Side-chain swaps in a nanobody against RimM

The starting design was a 124-residue nanobody (VHH) that sat against a patch of strands and adjoining loops on the ribosome maturation factor RimM from a Clostridiales bacterium. All structures and outcomes described here were predicted by a model, and none was measured in an experiment.

Target sequence: MSEAQIEVGKYVNTFGIKGEIKIFPYVEYFEDLKQFTIRGKEYKISKMRRNKNVYIVKLKEIDDINDIENLKGSMITINESDKPEPPEGEYYKEDLIGFDVITDEGKNLGQLDDIFNTGANDIYQVGKILLPGIEEVIKEINPKKRQIIVHIIKGLI

Starting design: QVQLVESGGGLVQAGDSLTLSCAASGRTDGPLAMGWFRQHPGKEREFVASILWYNGITYYADSVKGRFTISRDDVKNMVYLQMNSLKPEDTAVYYCAAFKGLVVPESVGAAAYWGQGTQVTVSS

Predicted starting complex, target first:
């Protein structure tokens, strides 16, 4: 009946009196969105700008704080079909969770549990193994096969 | 460069407890993981325990599970190994290790830094 929803942010506060709102984003692609849903109603975005850790968003047909204030604190969602496609050859990191991680020698290390950043590069976690997200280690990301091919110096695993 | 210094080793009786400490100094960047390995006389180093730094998840060798506990102090950059119910088979030089880019907790070759080792001797 209703399409699956992806949580993409939270309406955290109003901005000014002309209906702009502050949204804390949950996804890397938030700035590419053209519309989103709040409490079952779809709103189209007329413009947005980043302000530190939030977006300040103007919604079409919402020109007064009184029209939107009552939704403060609500989850921002999109239809799964409205998720932007990544640029060719790229990926959204949240989409990689659960991919099989396989060495270029054919050993399956398990499924990707998490990707996080602690400084210089992303770190890919597969169970107890942490892999640096560098070209020497991450050889291929294949969304069709749901596989990540990695290189680990022979003998380390 | 990171320097690791172990302490707390010694001679104890079977059934006793010991706590090993590992102090990390040098760069202020924390490692991705730290661990303890041990080397029995005439043998290669073997994995004992490890802890992932960012979330505190721990891993143990089967031979020590339930008897040994690894823990950390983020403020002091310390890692501890609480060893309970010690057996003569636990006699070894214990080494602290730190993992920086690649973490394979059971792998000697994946460790980026090592301490000098501390002797633990368990007599019957």
């Amino acid at each position: 009946m209703s399409e699956a929803q992806i949580e993409v942010g939270k309406y955290v506060n109003t901005f000014g009196i002309k209906g702009e709102i502050k949204i804390f984003p949950y996804v890397e692609y938030f700035e590419d969105l053209k519309q989103f849903t709040i409490r079952g109603k779809e709103y189209k975005i007329s413009k947005m700008r980043r302000n530190k850790n939030v977006y300040i968003v103007k919604l079409k047909e919402i020109d007064d704080i009184n029209d939107i204030e009552n939704l403060k604190g609500s989850m921002i969602t999109i239809n799964e079909s409205d998720k932007p496609e990544p640029p060719e050859g790229e990926y959204y990191k949240e989409d990689l969770i659960g991919f099989d991680v396989i060495t270029d020698e054919g050993k399956n290390l398990g499924q990707l549990d998490d990707i996080f950043n602690t400084g210089a590069n992303d770190i890919y976690q597969v169970g107890k193994i942490l892999l640096p997200g560098i070209e020497e280690v991450i050889k291929e990301i294949n969304p069709k096969k749901r596989q990540i091919i990695v290189h680990i110096i022979k003998g380390l695993i | 460069q990171v320097q690791l210094v172990e302490s707390g080793g010694g001679l104890v009786q079977a059934g006793d407890s010991l706590t090993l400490s590992c102090a990390a100094s040098g760069r202020t960047d924390g490692p991705l993981a730290m661990g303890w390995f041990r080397q029995h006389p005439g043998k290669e180093r073997e994995f004992v325990a490890s802890i992932l730094w960012y979330n505190g998840i721990t891993y143990y060798a089967d031979s020590v599970k339930g008897r040994f506990t690894i823990s950390r102090d983020d403020v002091k950059n310390m890692v501890y190994l609480q060893m309970n119910s010690l057996k003569p088979e636990d006699t070894a030089v214990y080494y602290c290790a730190a993992f920086k880019g690649l973490v394979v907790p059971e792998s000697v070759g994946a460790a980026a830094y090592w301490g000098q080792g501390t002797q633990v001797t368990v007599s019957s």

Residues are numbered sequentially along each chain, not by an antibody scheme. In the binder's CDR3, V103 made a backbone-to-backbone hydrogen bond with target L130 and also packed against it. Binder V104 rested on target I157, while P105 and E106 lay against target K128, with E106 adding a salt bridge. Binder S107 hydrogen-bonded to the backbone of target L156.

From CDR2, L52 met target L130, Y59 leaned on target K128, and Y54 lay against target F116 while hydrogen-bonding to target Q125. CDR1 contributed L32, which touched target I123.

The first design carried A112->N in CDR3, and it ranked higher than the start. Neither alanine nor the more polar asparagine kept a lasting contact with the target, so the interface offered no explanation for the gain. The swap was carried forward.

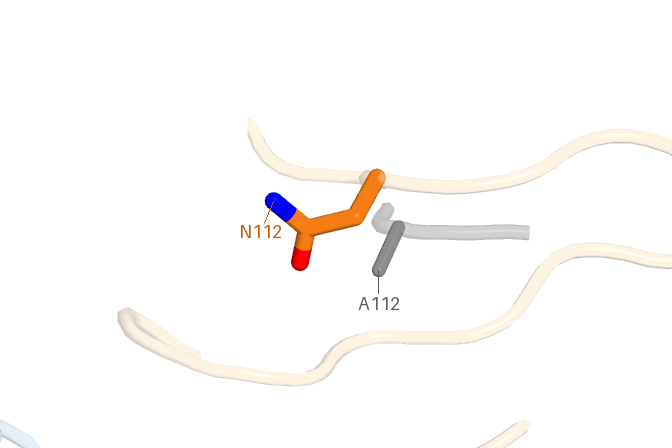
The A112->N swap, with the old side chain gray and the new one orange; target residues, blue in close-ups, are too distant to appear here. The close-ups each come from a single predicted structure, whose polar contacts are dashed; the text counts only contacts that most of the models share.

The swap L102->Y in CDR3 ranked about level with the best design so far. Leucine had rested on target L156. Tyrosine spread across target L131, P132, V137, I152, I153 and L156, and it hydrogen-bonded to the backbone of target H151. The wider footprint brought no advantage, perhaps because fitting a large ring with a polar tip cost as much as it returned. Leucine stayed.

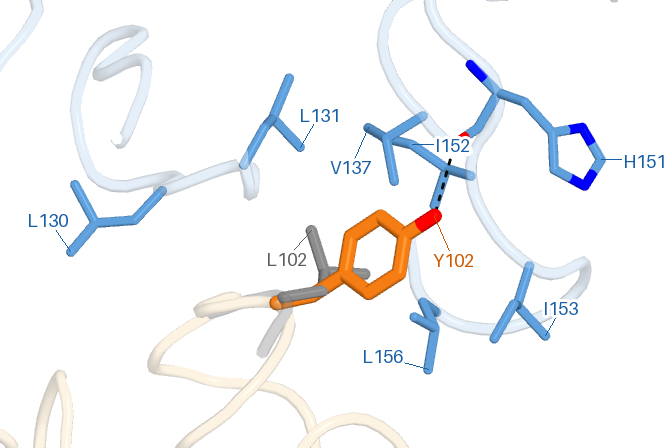
The L102->Y swap among target residues including L131, V137, H151, I152 and L156.

In CDR2, Y54->F + N55->Y was expected to reduce affinity. Beforehand, Y54 had packed against target F116 and N55 had only grazed target Q125. The variant could not be placed reliably on the target, leaving its contacts unknown. Losing the hydroxyl at position 54 or adding a bulky ring at 55 could have been responsible, but the two effects could not be separated. Both swaps were dropped.

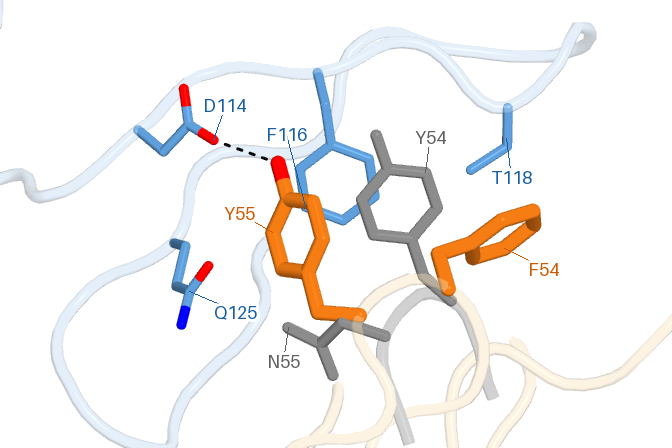
The Y54->F + N55->Y swaps beside target D114, F116, T118 and Q125.

A design with D29->S in CDR1 ranked lower than the best design so far. The swap removed a negative charge, but neither residue engaged the target consistently, and the contacts did not account for the loss. An effect on the loop's own shape was one possibility. Aspartate was retained.

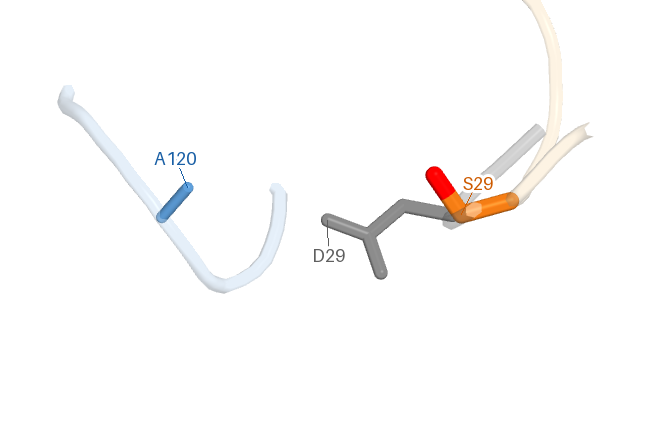
The D29->S swap, shown with target A120.

The CDR3 swap S107->L was predicted to destabilize the complex severely. The serine had hydrogen-bonded to the backbone of target L156, whereas the leucine variant had no dependable binding arrangement. A leucine side chain cannot form hydrogen bonds and takes up much more room, so it may have been poorly suited to a spot so near the target's main chain. It was not kept.

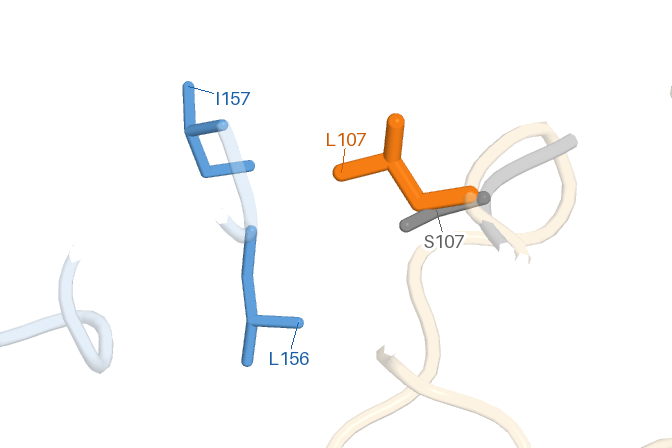
The S107->L swap next to target L156 and I157.

The next design, V104->I in CDR3, was expected to enhance affinity. Valine had touched target I129 and I157, and isoleucine held both while also reaching target L156. Nearby, binder L102 shifted from target L156 to target L131. Isoleucine keeps valine's branching next to the backbone and adds a single carbon, which probably filled this hydrophobic patch more completely. The best design so far now carried A112->N + V104->I.

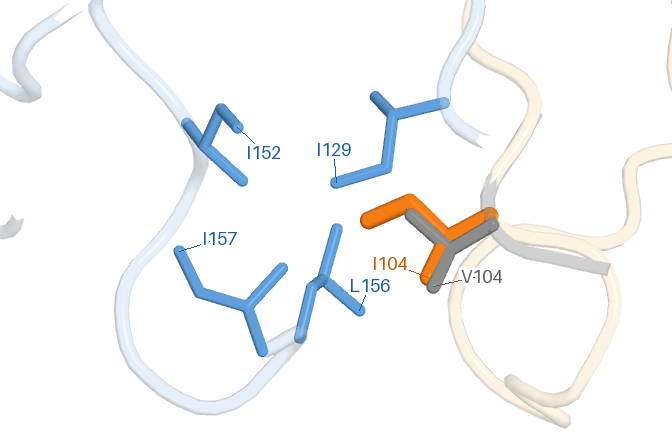
The V104->I swap with target I129, I152, L156 and I157.

At the same position, I104->W ranked far lower. Isoleucine had nestled against target I129, L156 and I157, but with tryptophan the nanobody's position on the target became uncertain. The rigid double ring was probably too large for the space that these aliphatic side chains left, and isoleucine remained.

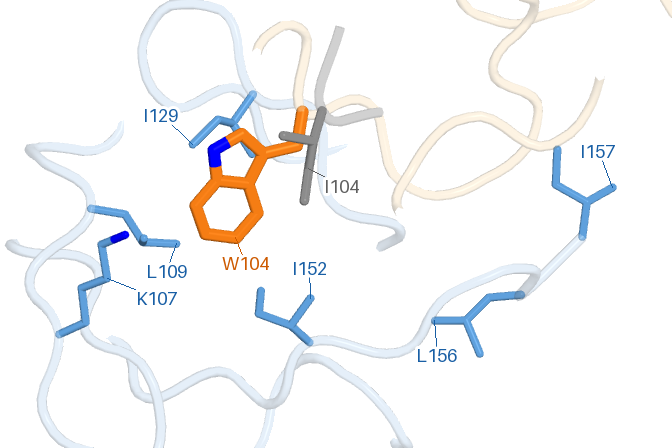
The I104->W swap with target K107, L109, I129, I152, L156 and I157.

The pair L32->I + L102->V, in CDR1 and CDR3, left predicted affinity about unchanged. Binder L32 had only skimmed target T118, I123 and L130 in the best design so far, whereas I32 settled against I123 and L130. At position 102, valine kept the contact with target L131 and added target V137. Binder L52 also regained its packing against target L130. These extra contacts gave no net benefit, although the two swaps could have offset each other, and neither was adopted.

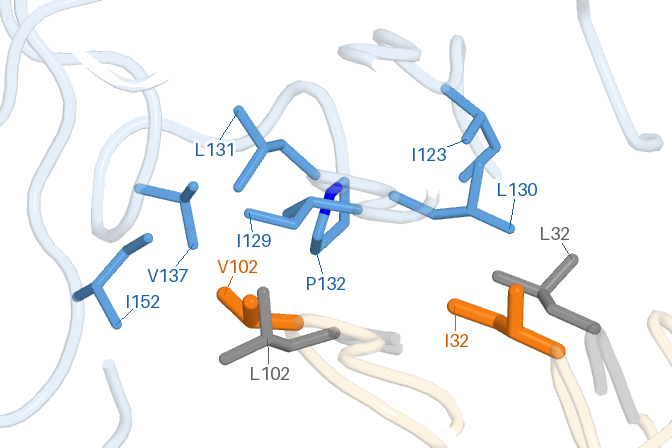
The L32->I + L102->V swaps amid target residues including I123, L130, L131 and V137.

In CDR3, P105->R was expected to hurt greatly. Proline had lain against target K128, and no trustworthy placement emerged for the arginine variant. Proline restricts the backbone and may have held the loop in its binding shape. Arginine would both release that restraint and bring a positive charge toward the target's lysine, and either could explain the result. Proline was kept.

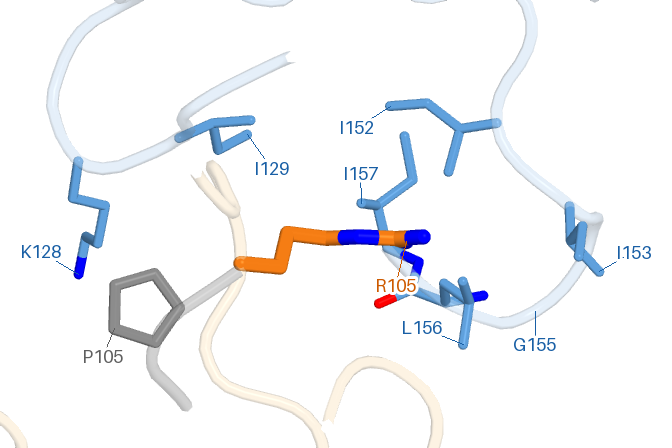
The P105->R variant laid onto the earlier design's pose, near target residues including K128, I129, L156 and I157.

A design carrying I104->F ranked lower than the best design so far. Like isoleucine, phenylalanine touched target I129 and I157, but it traded target L156 for I152. The penalty was milder than with tryptophan, which suggested that the patch preferred a branched aliphatic side chain and tolerated rings less well as they grew. The swap was discarded.

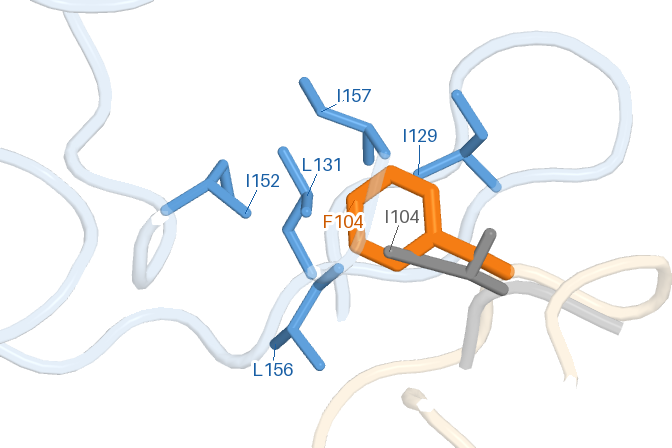
The I104->F swap with target I129, L131, I152, L156 and I157.

The combination L52->F + L102->I, in CDR2 and CDR3, was predicted to stabilize the complex. Binder L52 had made only glancing contact with target Q125, K128 and L130, whereas F52 packed against K128 and L130. At position 102, leucine had met target L131, and isoleucine extended this to target V137 and I152.

The flat ring plausibly gave the lysine's hydrocarbon stem and the nearby leucine a broader surface to rest on, while isoleucine's shape may have suited the aliphatic cluster around target L131. Neither swap was tried alone, so the credit belonged to the pair. Both joined N112 and I104 in the best design so far.

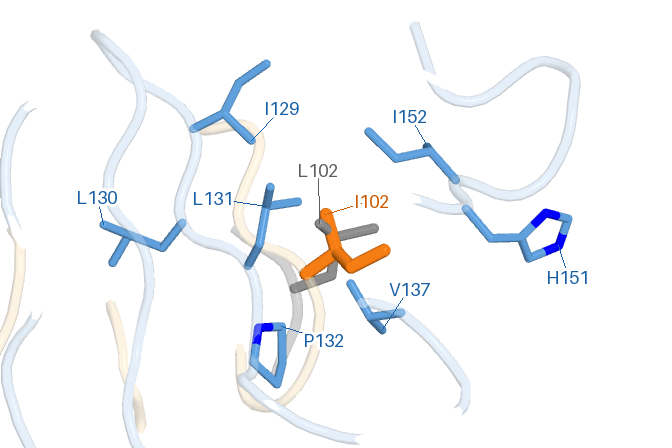
The L102->I swap among target residues including L131, P132, V137 and I152.

The CDR2 swap Y54->H was expected neither to help nor to hurt. Tyrosine had covered target F116 and T118, and the smaller histidine kept only F116. Elsewhere, the hydrogen bond from binder S107 to the backbone of target L156, which had lapsed in the best design so far, reappeared. A smaller aromatic ring seemed adequate against F116, but with nothing gained, tyrosine stayed.

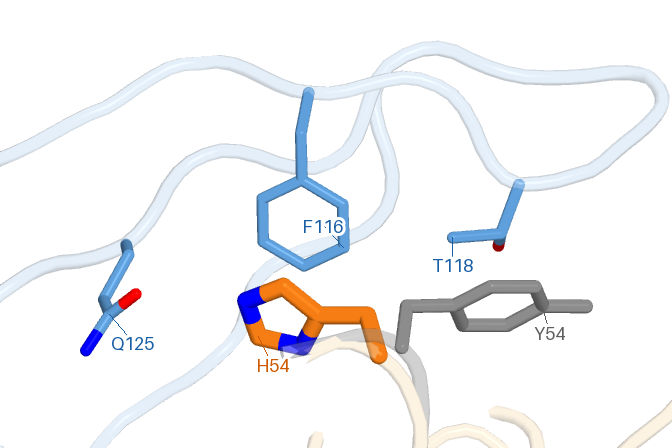
The Y54->H swap beside target F116, T118 and Q125.

With E106->D in CDR3, the design ranked about the same as the best design so far. Aspartate is one carbon shorter than glutamate, yet it preserved the salt bridge to target K128, and binder A110 came to rest on target L156. The flexible lysine could apparently reach either acid, making side-chain length a minor matter. Glutamate was retained.

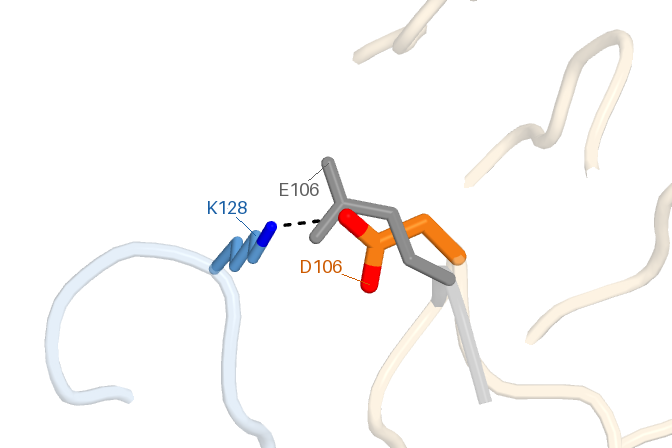
The E106->D swap, shown with target K128.

The swap I57->K in CDR2 made no clear difference to predicted affinity. Both isoleucine and lysine merely brushed target Q125. That a hydrophobic residue could give way to a charged one with so little effect suggested an exposed position at the rim of the interface. The swap was not carried forward.

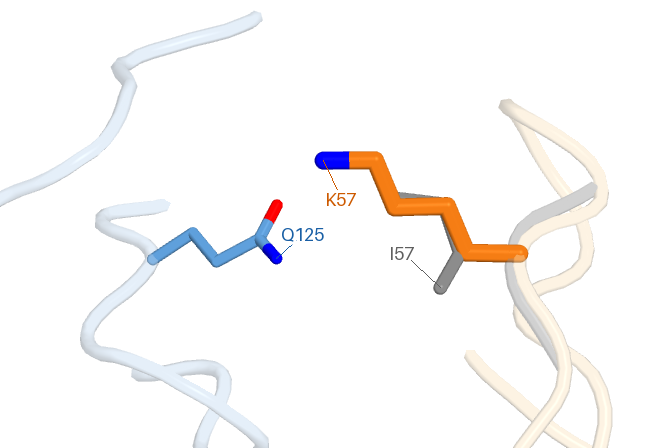
The I57->K swap, shown with target Q125.

Together, Y59->R + S107->N, in CDR2 and CDR3, were expected to reduce affinity sharply. Tyrosine had leaned on target K128, and arginine still did, but it placed a positive charge close to the lysine's own. Serine had been only loosely in touch with target L156, whereas asparagine hydrogen-bonded to that residue's backbone. Charge repulsion was the more obvious suspect. Still, the swaps were not separated, and a larger residue at 107 had fared badly before, so asparagine could not be cleared. Both were rejected.

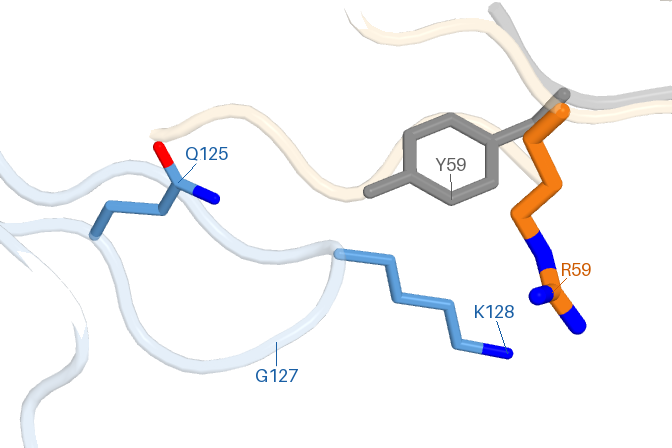
The Y59->R swap near target Q125, G127 and K128.

A design with V103->F in CDR3 ranked far lower. Phenylalanine kept both the backbone hydrogen bond and the packing that valine had made with target L130, so the differences lay elsewhere. Binder E106 lost its salt bridge to target K128, binder I102 exchanged target V137 for P132, and binder S107 recovered its hydrogen bond to the backbone of target L156. The ring probably nudged the surrounding loop out of its preferred fit, even though its own contacts looked intact. Valine remained.

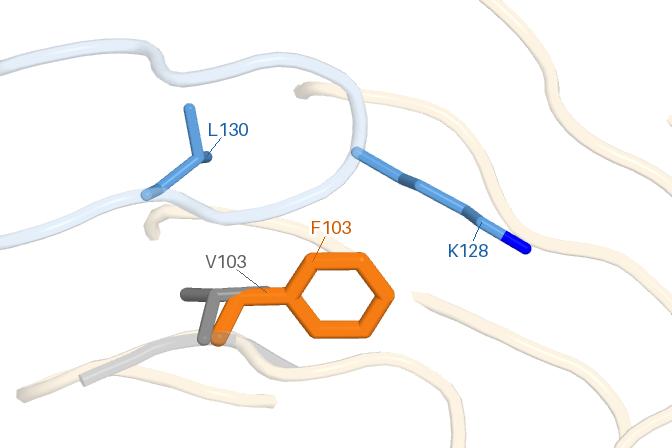
The V103->F swap with target K128 and L130.

The swap I104->F, now made alongside F52 and I102, was predicted to destabilize the complex. This time phenylalanine kept isoleucine's contacts with target I129, L156 and I157 and added I152. Binder I102 also reached target P132 and L156, and binder E106 packed against target K128. These added contacts did not explain the loss, but the same outcome in two backgrounds supported the inference that a ring fitted this patch less comfortably. Isoleucine was kept.

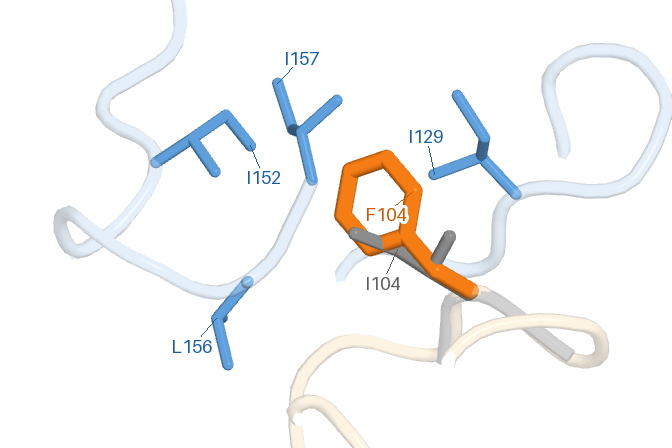
The I104->F swap with target I129, I152, L156 and I157.

The best design overall carried L52->F + L102->I + V104->I + A112->N. It ranked far higher than the starting design, and its interface was predicted with moderate confidence.

Final design: QVQLVESGGGLVQAGDSLTLSCAASGRTDGPLAMGWFRQHPGKEREFVASIFWYNGITYYADSVKGRFTISRDDVKNMVYLQMNSLKPEDTAVYYCAAFKGIVIPESVGAANYWGQGTQVTVSS

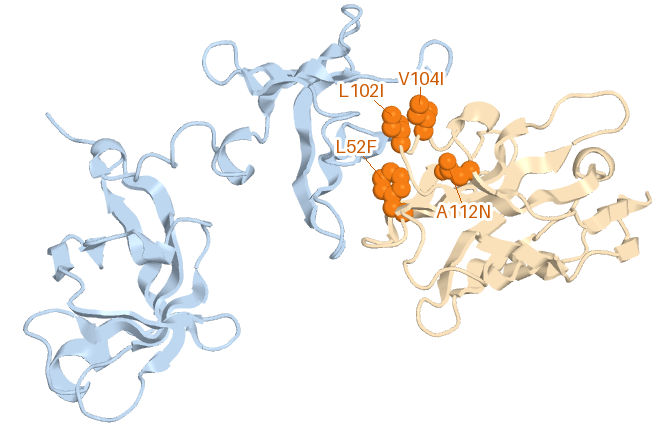
The whole final complex, with the target pale blue, the binder pale orange and the side chains that differ from the start shown as orange spheres.

Against this target, the predictions favored a CDR3 that laid compact, branched aliphatic side chains along the strand around target L130. Binder V103 supplied the backbone hydrogen bond, I104 met target I129, L156 and I157, and I102 met target L131, V137 and I152. The last was favored in combination with F52, which covered target K128 and L130. Target K128 was further surrounded by binder Y59, P105 and an acid at 106, where glutamate and aspartate served about equally. Tyrosine or histidine at binder position 54 suited target F116, and binder L32 rested on target I123. Away from the contacts, binder N112 and D29 were preferred for reasons that remained unclear.

The predictions disfavored aromatic rings at binder positions 103 and 104, leucine at 107, and the pair Y54->F + N55->Y. They also went strongly against both designs that put arginine at a position facing target K128, namely P105->R and Y59->R + S107->N. Overall, they favored side chains matched to the local shape and charge over those that simply touched more of the target.